Q: The target is L-rhamnose mutarotase from Actinomycetes: MNQAAFHLVLKPEMGQRYEDLHSPVPPEISDQLGQAGIYNFSIFRDGDHIFGVLNYESESKIKEFLAKDVSPKWTQDIISICDYREVDSDLPLLKRLARVFRFEGA

The starting antibody Fv is: VH: EVQLVQSGAEVKKPGASVKVSCKASGYFFLIFAMHWVRQAPGQGLEWIGYILPAFDKATYRRKFQGRVTMTADTSTSTVYMELSSLRSEDTAVYYCARIDLFGPDFAYWGQGTLVTVSS VL: DVQVTQSPSSLSASVGDRVTITCRSSQSLLDSDGKNRLSWYLHKPGKAPQLLIYEASNRASGVPDRFSGSGSGTDFTLTISSLQPEDFATYYCQQSYSSLRTFGQGTKVEIK

Predicted structure:
Amino acid sequence: MNQAAFHLVLKPEMGQRYEDLHSPVPPEISDQLGQAGIYNFSIFRDGDHIFGVLNYESESKIKEFLAKDVSPKWTQDIISICDYREVDSDLPLLKRLARVFRFEGA
Amino acid sequence: EVQLVQSGAEVKKPGASVKVSCKASGYFFLIFAMHWVRQAPGQGLEWIGYILPAFDKATYRRKFQGRVTMTADTSTSTVYMELSSLRSEDTAVYYCARIDLFGPDFAYWGQGTLVTVSS
Amino acid sequence: DVQVTQSPSSLSASVGDRVTITCRSSQSLLDSDGKNRLSWYLHKPGKAPQLLIYEASNRASGVPDRFSGSGSGTDFTLTISSLQPEDFATYYCQQSYSSLRTFGQGTKVEIK
């Protein structure tokens, strides 16, 4: 099962704004996620820290459909509240996390 | 169809500065770092540094610290690399490069910009 | 800085030959996700570098089967099983374990 997790850090006191920007995301963003074969996408917040976990069908489908910025204003709003605390990361908004455990219950 | 299109060749005198552009298209410009790599005649590939366009924040190899400045213009999806106090050994082809979506490897490259420093 | 060193610096070969290039890192390139942060590039004069191999052993899209990579940790190998006329070029390994990238010095493959 293809799964990804990420972490990003918000600027101080931006947690509520982050939640507001996802309540709801613009329809074009949710449509793009669906077309990219992304599912079971959850985002969690602890203070300034954001963690996301998602499943996806294939890397090629993600690359093909997530190559476009379908909501430039929303994207800019998200970026404006993020911090660059990931000093060694080439990705400006998030750090991909290793999965260390998975339990597939019944 | 990620495309990185660089500005044209430049001829400069020692002591001058050069500013090379790299215009990006076909992807989320703001979520990827843009790297710069050069090759001087008869030399190997040399990594210079990268910029995070979203934060206008750059990281440079120590050798270039103080002489290189990278900036981004989000309205045109363009990054710039400026190298100052040019010397003859700065003569090189300069490339912009972007990593792949799922890994740190340079999957996409600009066509290169020849910068010639001569008296 | 993480250093990577290639061997040989150059070689002469004929079409159809098997070519082997090695790359050694000053530290392990095996990352916490179990992937080796070592890639191989092909570079010809007048053209942009081209990614050949990523994660030590995976061929990039469109790269012919004659190119293969192997190794783990500190020692890596690029193999061209049957050299073709278009393969005469300079080959570079690169570590991406650090955001501060380092290229090997290059291996020039010349026609004999």

A: Every structure and binding outcome here is a prediction, with no affinity measurement behind it.

Q: Numbering each chain sequentially, with H: for heavy, L: for light and no prefix for the target, what does L:Leu100Arg do?

A: The leucine has no stable target contact, and predicted binding is about the same after the mutation, so the baseline stays. The arginine forms a salt bridge with Asp88, which may only repay the cost of shedding water.

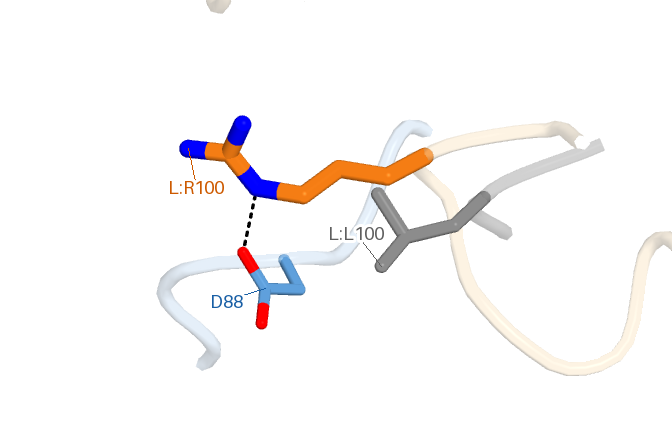
L:Leu100Arg beside Asp88, with the old side chain gray, the new one orange and the target blue. These views use one predicted model apiece and draw its polar contacts as dashes; the text goes by what most predictions agree on, which may be fewer bonds.

Q: What about its neighbor, L:Ser99Ile?

A: The serine rests against Asp88. The calculation has no real preference, leaving the baseline unchanged. Isoleucine lies against Ser89 instead, and H:Phe55 loses Leu93, so contacts seem to be traded without net benefit.

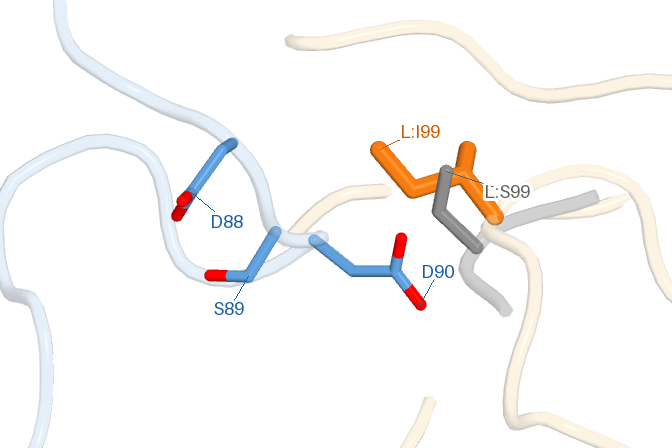
L:Ser99Ile with target Asp88, Ser89 and Asp90.

Q: How does H:Tyr50Glu/H:Phe102Tyr fare?

A: H:Tyr50 grazes Val87, Ser89 and Asp90, while H:Phe102 packs against Glu59, Ile62, Lys63 and Arg96. The pair is predicted to weaken binding. The glutamate brings negative charge near Asp90, and the new tyrosine loses Ile62 and Lys63, though its backbone hydrogen-bonds to Arg96. Either repulsion or lost packing could be responsible.

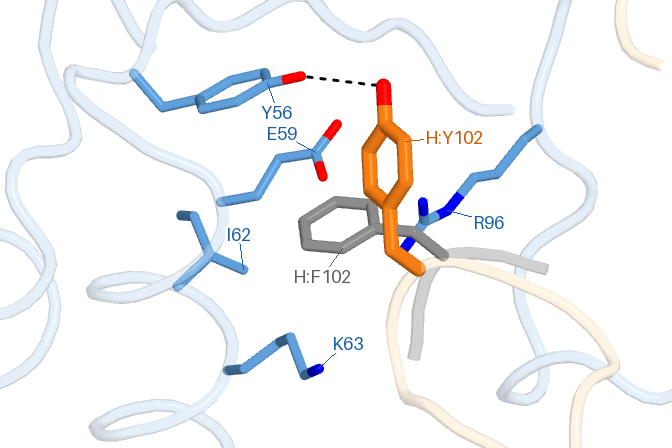
H:Phe102Tyr with target Tyr56, Glu59, Ile62, Lys63 and Arg96.

Q: And H:Pro104Tyr/L:Leu100Arg?

A: Neither original residue touches the target consistently. The modelled interaction gets stronger, and both mutations enter the baseline. H:Tyr104 packs against Leu91 and hydrogen-bonds to the Arg96 backbone, while H:Leu101 gains Leu94 and H:Phe102 gains Tyr56. The arginine only brushes Asp88 and made no difference alone, so the tyrosine probably supplies the gain.

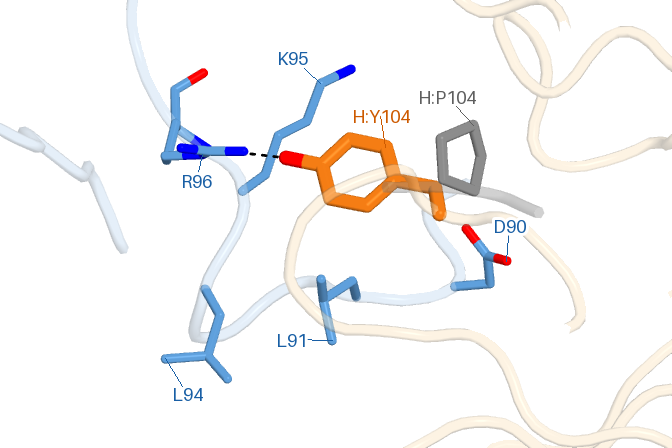
H:Pro104Tyr with target Leu91, Leu94, Lys95 and Arg96.

Q: What happens with H:Ile31Leu?

A: The isoleucine now sits against Leu94. Leucine is favored by the calculation and carried forward. It reaches both Leu93 and Leu94, H:Phe32 also meets Leu94, and H:Lys57 hydrogen-bonds to the Tyr84 backbone. Branching farther from the backbone may fit this hydrophobic patch better.

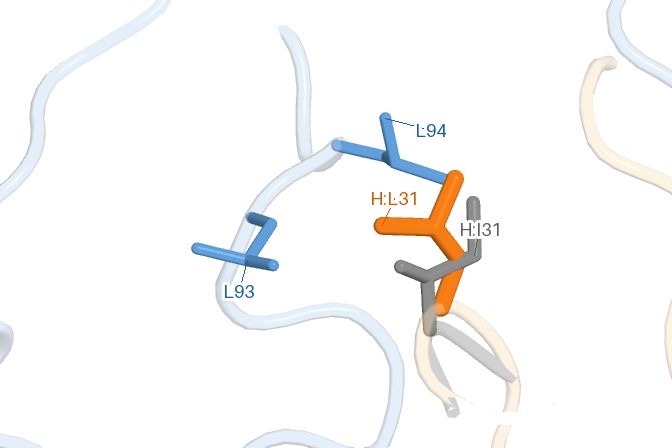
H:Ile31Leu with target Leu93 and Leu94.

Q: What does H:Phe28Arg do?

A: The phenylalanine lies against Lys68, Asp69 and Thr75, with a backbone hydrogen bond to Ala67. Arginine is predicted to weaken binding greatly. It keeps that bond and the Asp69 contact, and adds hydrogen bonds to Gln32 and the Lys68 backbone. However, Thr75 is lost, as are the recent H:Phe32 and H:Lys57 gains. The polar bonds apparently cannot replace the ring's packing.

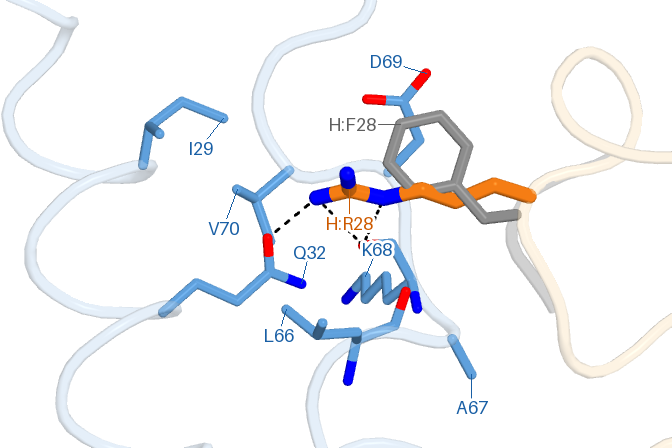
H:Phe28Arg with target Gln32, Ala67, Lys68 and Asp69.

Q: How about H:Phe28Ser/H:Leu52Pro?

A: H:Phe28 starts from those same contacts, and H:Leu52 touches Asp90 and Pro92. This design is inferior by the score. Serine keeps the backbone bond and Asp69 but loses Lys68 and Thr75, while proline merely skims Ser89. Reduced packing probably outweighs contacts gained elsewhere, though neither mutation can be singled out.

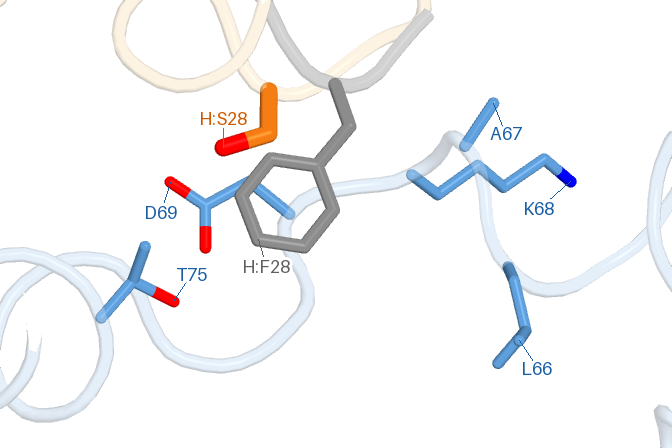
H:Phe28Ser with target Ala67, Lys68, Asp69 and Thr75.

Q: What comes of H:Ile99Asn?

A: The isoleucine packs against Leu91. With asparagine, the modelled interaction gets weaker. It hardly reaches Asp90 or Leu91, and H:Phe102 trades Tyr56, Glu59 and Lys63 for Leu94. A nonpolar side chain here may both cover Leu91 and position the CDR-H3 loop.

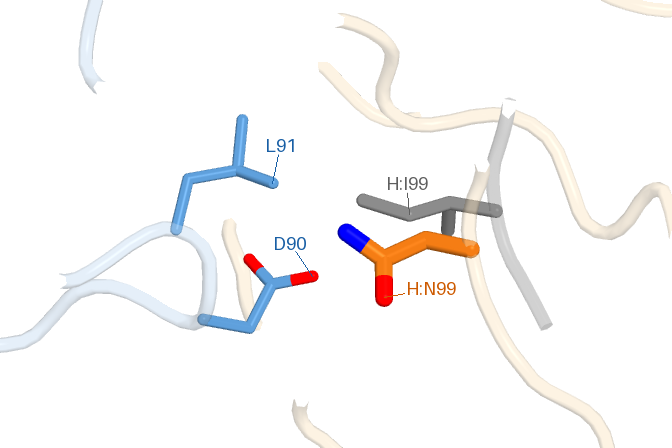
H:Ile99Asn with target Asp90 and Leu91.

Q: And the trial of H:Tyr27Phe/H:Tyr104Ser?

A: H:Tyr27 shares a backbone hydrogen bond with Ala67. H:Tyr104 touches Leu91 and Lys95 and bonds to the Arg96 backbone. The calculation disfavors the pair. H:Phe27 only grazes Ala67, and H:Ser104 has no lasting contact. That fits a useful role for H:Tyr104, although either mutation could contribute.

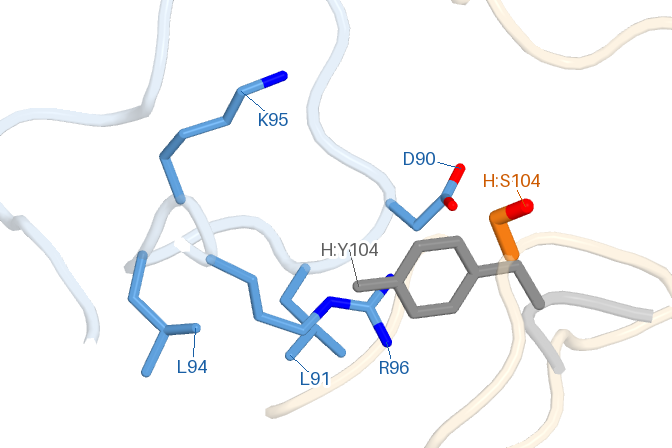
H:Tyr104Ser with target Leu91, Lys95 and Arg96.

Q: What about H:Ala54Thr/L:Ser99Thr?

A: H:Ala54 sits against Ile79, and L:Ser99 now meets Ser89 and Asp90. The modelled interaction becomes much weaker. L:Thr99 hydrogen-bonds to Asp88 and touches Ser89, but H:Thr54 scarcely reaches Ile79, and H:Phe32, H:Tyr50 and H:Lys57 lose contacts. Threonine may fit poorly beside Ile79, but this trial cannot separate the mutations.

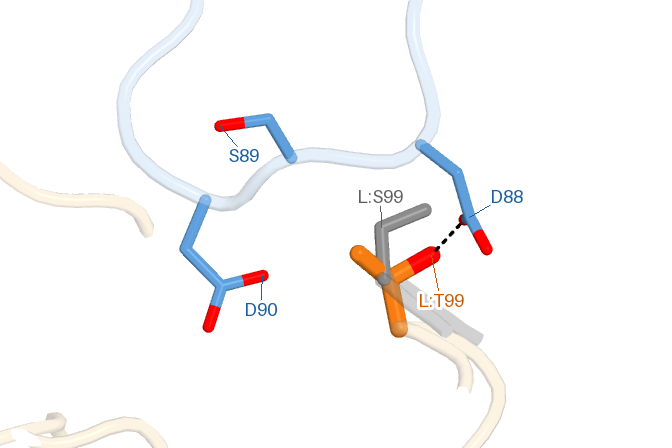
L:Ser99Thr with target Asp88, Ser89 and Asp90.

Q: How does H:Ala54Val do?

A: Again the alanine starts against Ile79. Valine is far inferior by the score. It still touches Ile79, but H:Phe32 and H:Leu101 lose Leu94, and H:Lys57 loses its bond to Tyr84. Taken with threonine, this suggests that branched bulk here, polar or not, disturbs the wider fit.

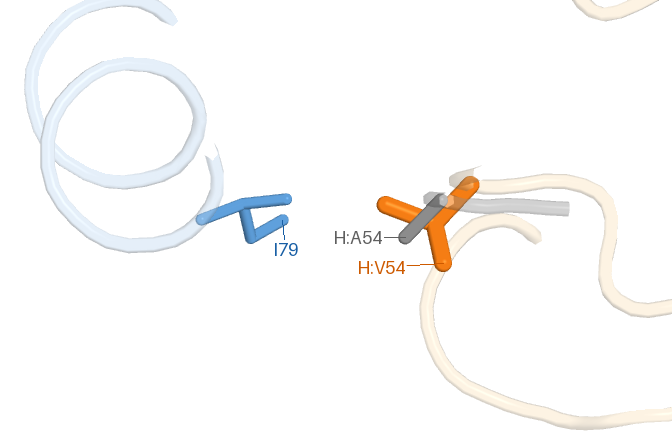
H:Ala54Val with target Ile79.

Q: What is the effect of H:Leu52Ala?

A: The leucine contacts Asp90 and Pro92. Alanine is predicted to strengthen binding and joins the baseline. It packs against Tyr84 and Pro92, H:Ala33 gains a backbone-to-backbone hydrogen bond with Asp90, H:Phe32 moves from Leu94 to Leu91, and H:Phe55 reaches Asp83. Despite some packing lost elsewhere, the smaller side chain may let this target loop settle closer.

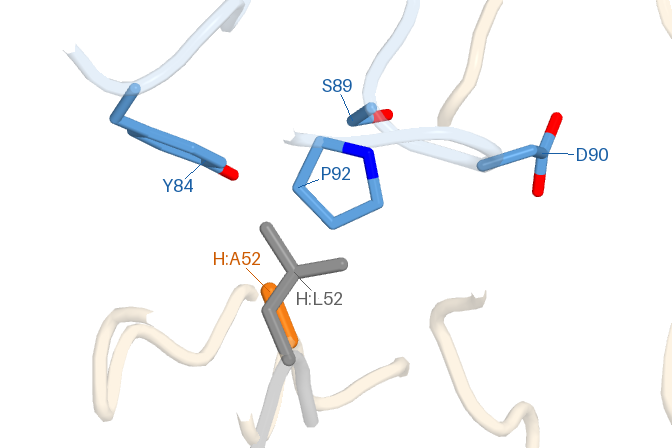
H:Leu52Ala with target Tyr84, Ser89, Asp90 and Pro92.

Q: And H:Leu31Tyr?

A: In this baseline the leucine touches Leu66 and Leu91. Tyrosine is strongly disfavored by the calculation. It makes only glancing contact with Thr75, Ile79, Leu91, Leu93 and Leu94, and the backbone bonds from H:Ala33 to Asp90 and H:Gly103 to Arg96 disappear. The ring is probably too large to seat here.

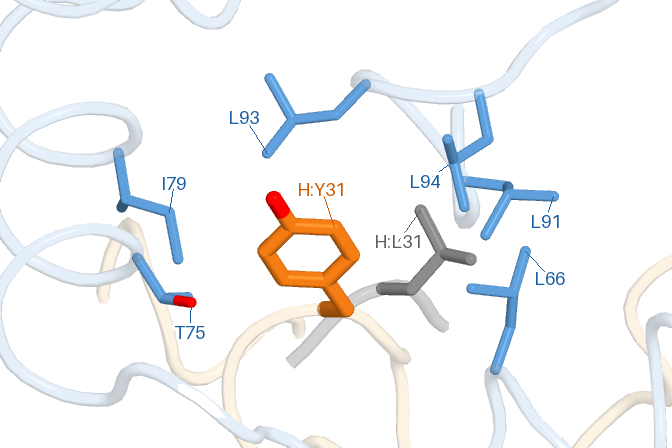
H:Leu31Tyr with target Leu66, Thr75, Ile79 and Leu91.

Q: What does H:Phe102Tyr do on its own?

A: The phenylalanine nestles among Tyr56, Glu59, Ile62 and Lys63. Adding the hydroxyl is predicted to weaken binding sharply. Tyrosine hydrogen-bonds to Glu59 and leans on Arg96 but gives up the original packing, and H:Gly103 loses its bond to Arg96. Satisfying the hydroxyl seems to pull the ring out of place.

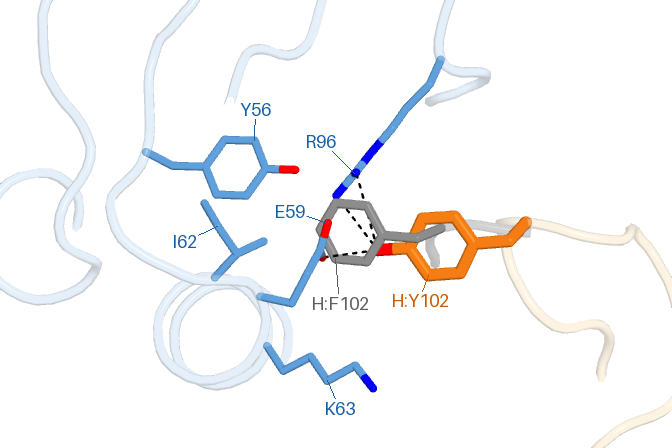
H:Phe102Tyr with target Tyr56, Glu59, Ile62, Lys63 and Arg96.

Q: How does H:Leu31Ile/H:Phe55Met compare?

A: H:Leu31 touches Leu66 and Leu91, while H:Phe55 spans Ile79, Asp83, Tyr84, Pro92 and Leu93. By the score, the pair is far inferior. Isoleucine just brushes Asp90 and Leu91, and methionine retains only Tyr84. Both sites lose packing, so both may contribute.

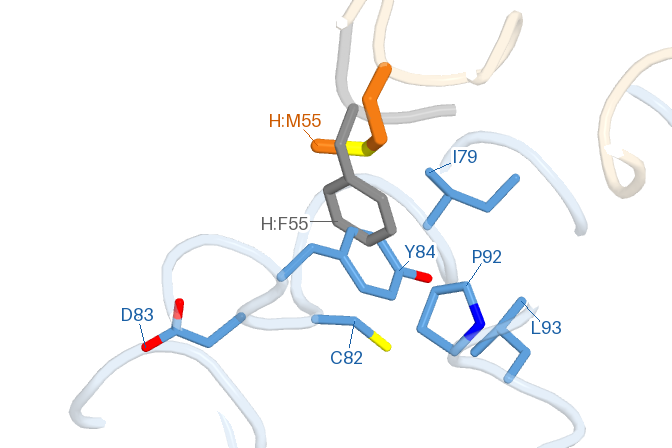
H:Phe55Met with target Ile79, Asp83, Tyr84, Pro92 and Leu93.

Q: What happens with H:Phe28His?

A: The phenylalanine now packs against Leu66, Asp69 and Thr75 and shares a backbone hydrogen bond with Leu66. The modelled interaction gets far weaker. Histidine keeps Asp69 and Thr75 but loses Leu66, the binder shifts on the target, and H:Leu30 and H:Ala54 leave Ile79. A smaller, more polar ring appears to be a poorer anchor.

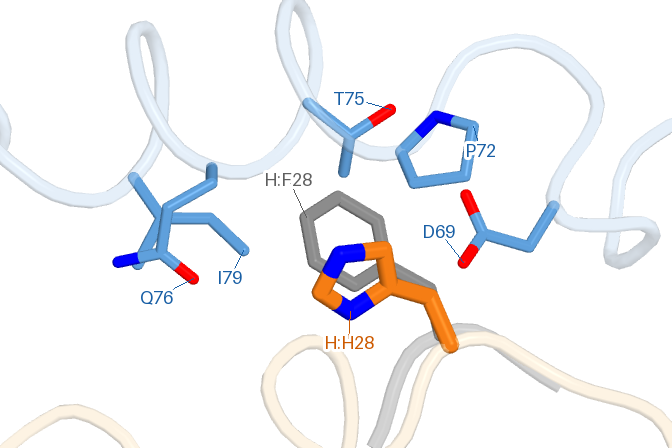
H:Phe28His near target Asp69, Thr75 and Ile79, with the old binder overlaid on the new pose.

Q: And H:Leu31Thr/H:Lys57Arg?

A: The leucine contacts Leu66 and Leu91, and the lysine lies against Tyr84. The calculation heavily disfavors the combination. Threonine makes only faint contacts, arginine hydrogen-bonds to the Val87 backbone, and the binder moves, losing the bond between H:Ala33 and Asp90. Lost leucine packing is a plausible cause, though the arginine may share responsibility.

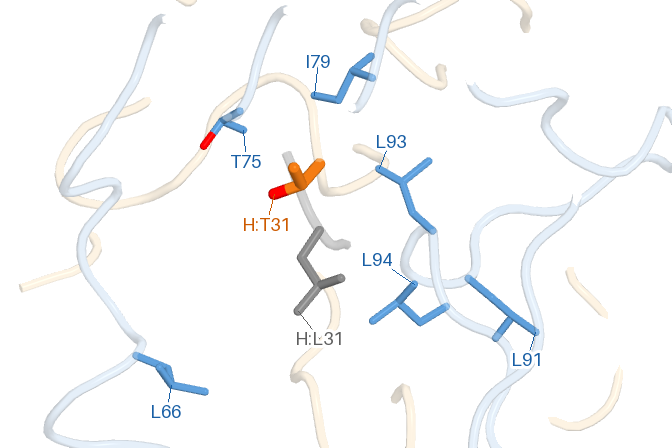
H:Leu31Thr with target Leu66, Thr75, Ile79, Leu91 and Leu93.

Q: Which design comes out best overall?

A: The one carrying H:Ile31Leu/H:Leu52Ala/H:Pro104Tyr/L:Leu100Arg, which is far superior to the start by the score and has a confidently predicted interface.

Its sequence is: VH: EVQLVQSGAEVKKPGASVKVSCKASGYFFLLFAMHWVRQAPGQGLEWIGYIAPAFDKATYRRKFQGRVTMTADTSTSTVYMELSSLRSEDTAVYYCARIDLFGYDFAYWGQGTLVTVSS VL: DVQVTQSPSSLSASVGDRVTITCRSSQSLLDSDGKNRLSWYLHKPGKAPQLLIYEASNRASGVPDRFSGSGSGTDFTLTISSLQPEDFATYYCQQSYSSRRTFGQGTKVEIK

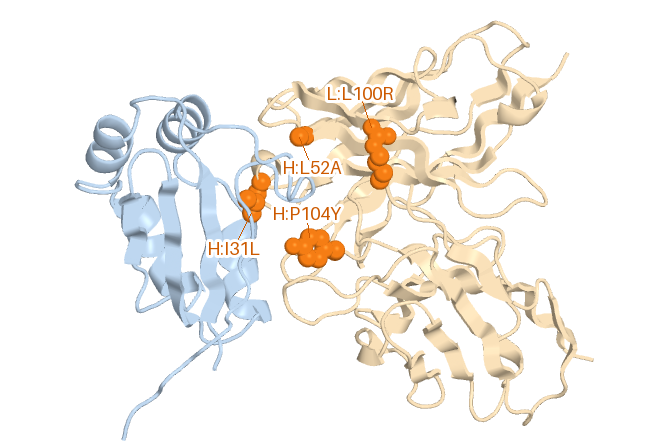
The final complex, with the target pale blue, the binder pale orange and side chains that differ from the start as orange spheres.

Q: What does this target want from a binder?

A: The predictions favor closely fitted nonpolar packing by the heavy chain. That means phenylalanine at H:28 against Leu66 and Thr75, at H:102 against Tyr56 and Ile62, and probably at H:55 against Ile79, Tyr84 and Pro92. They also favor leucine at H:31 against Leu66 and Leu91, isoleucine at H:99 by the Asp90 loop, and tyrosine at H:104 by Arg96. Small alanines suit H:52 and H:54.

Around this core, the model has Asp90 held by H:Ala33, H:His35 and L:Arg101, and Lys63 paired with H:Asp100. The predictions argue against extra bulk at H:31 or H:54, polar replacements at H:28, H:99 or H:102, and possibly negative charge beside Asp90. They do not reward a new hydrogen bond that costs a well-seated ring its packing.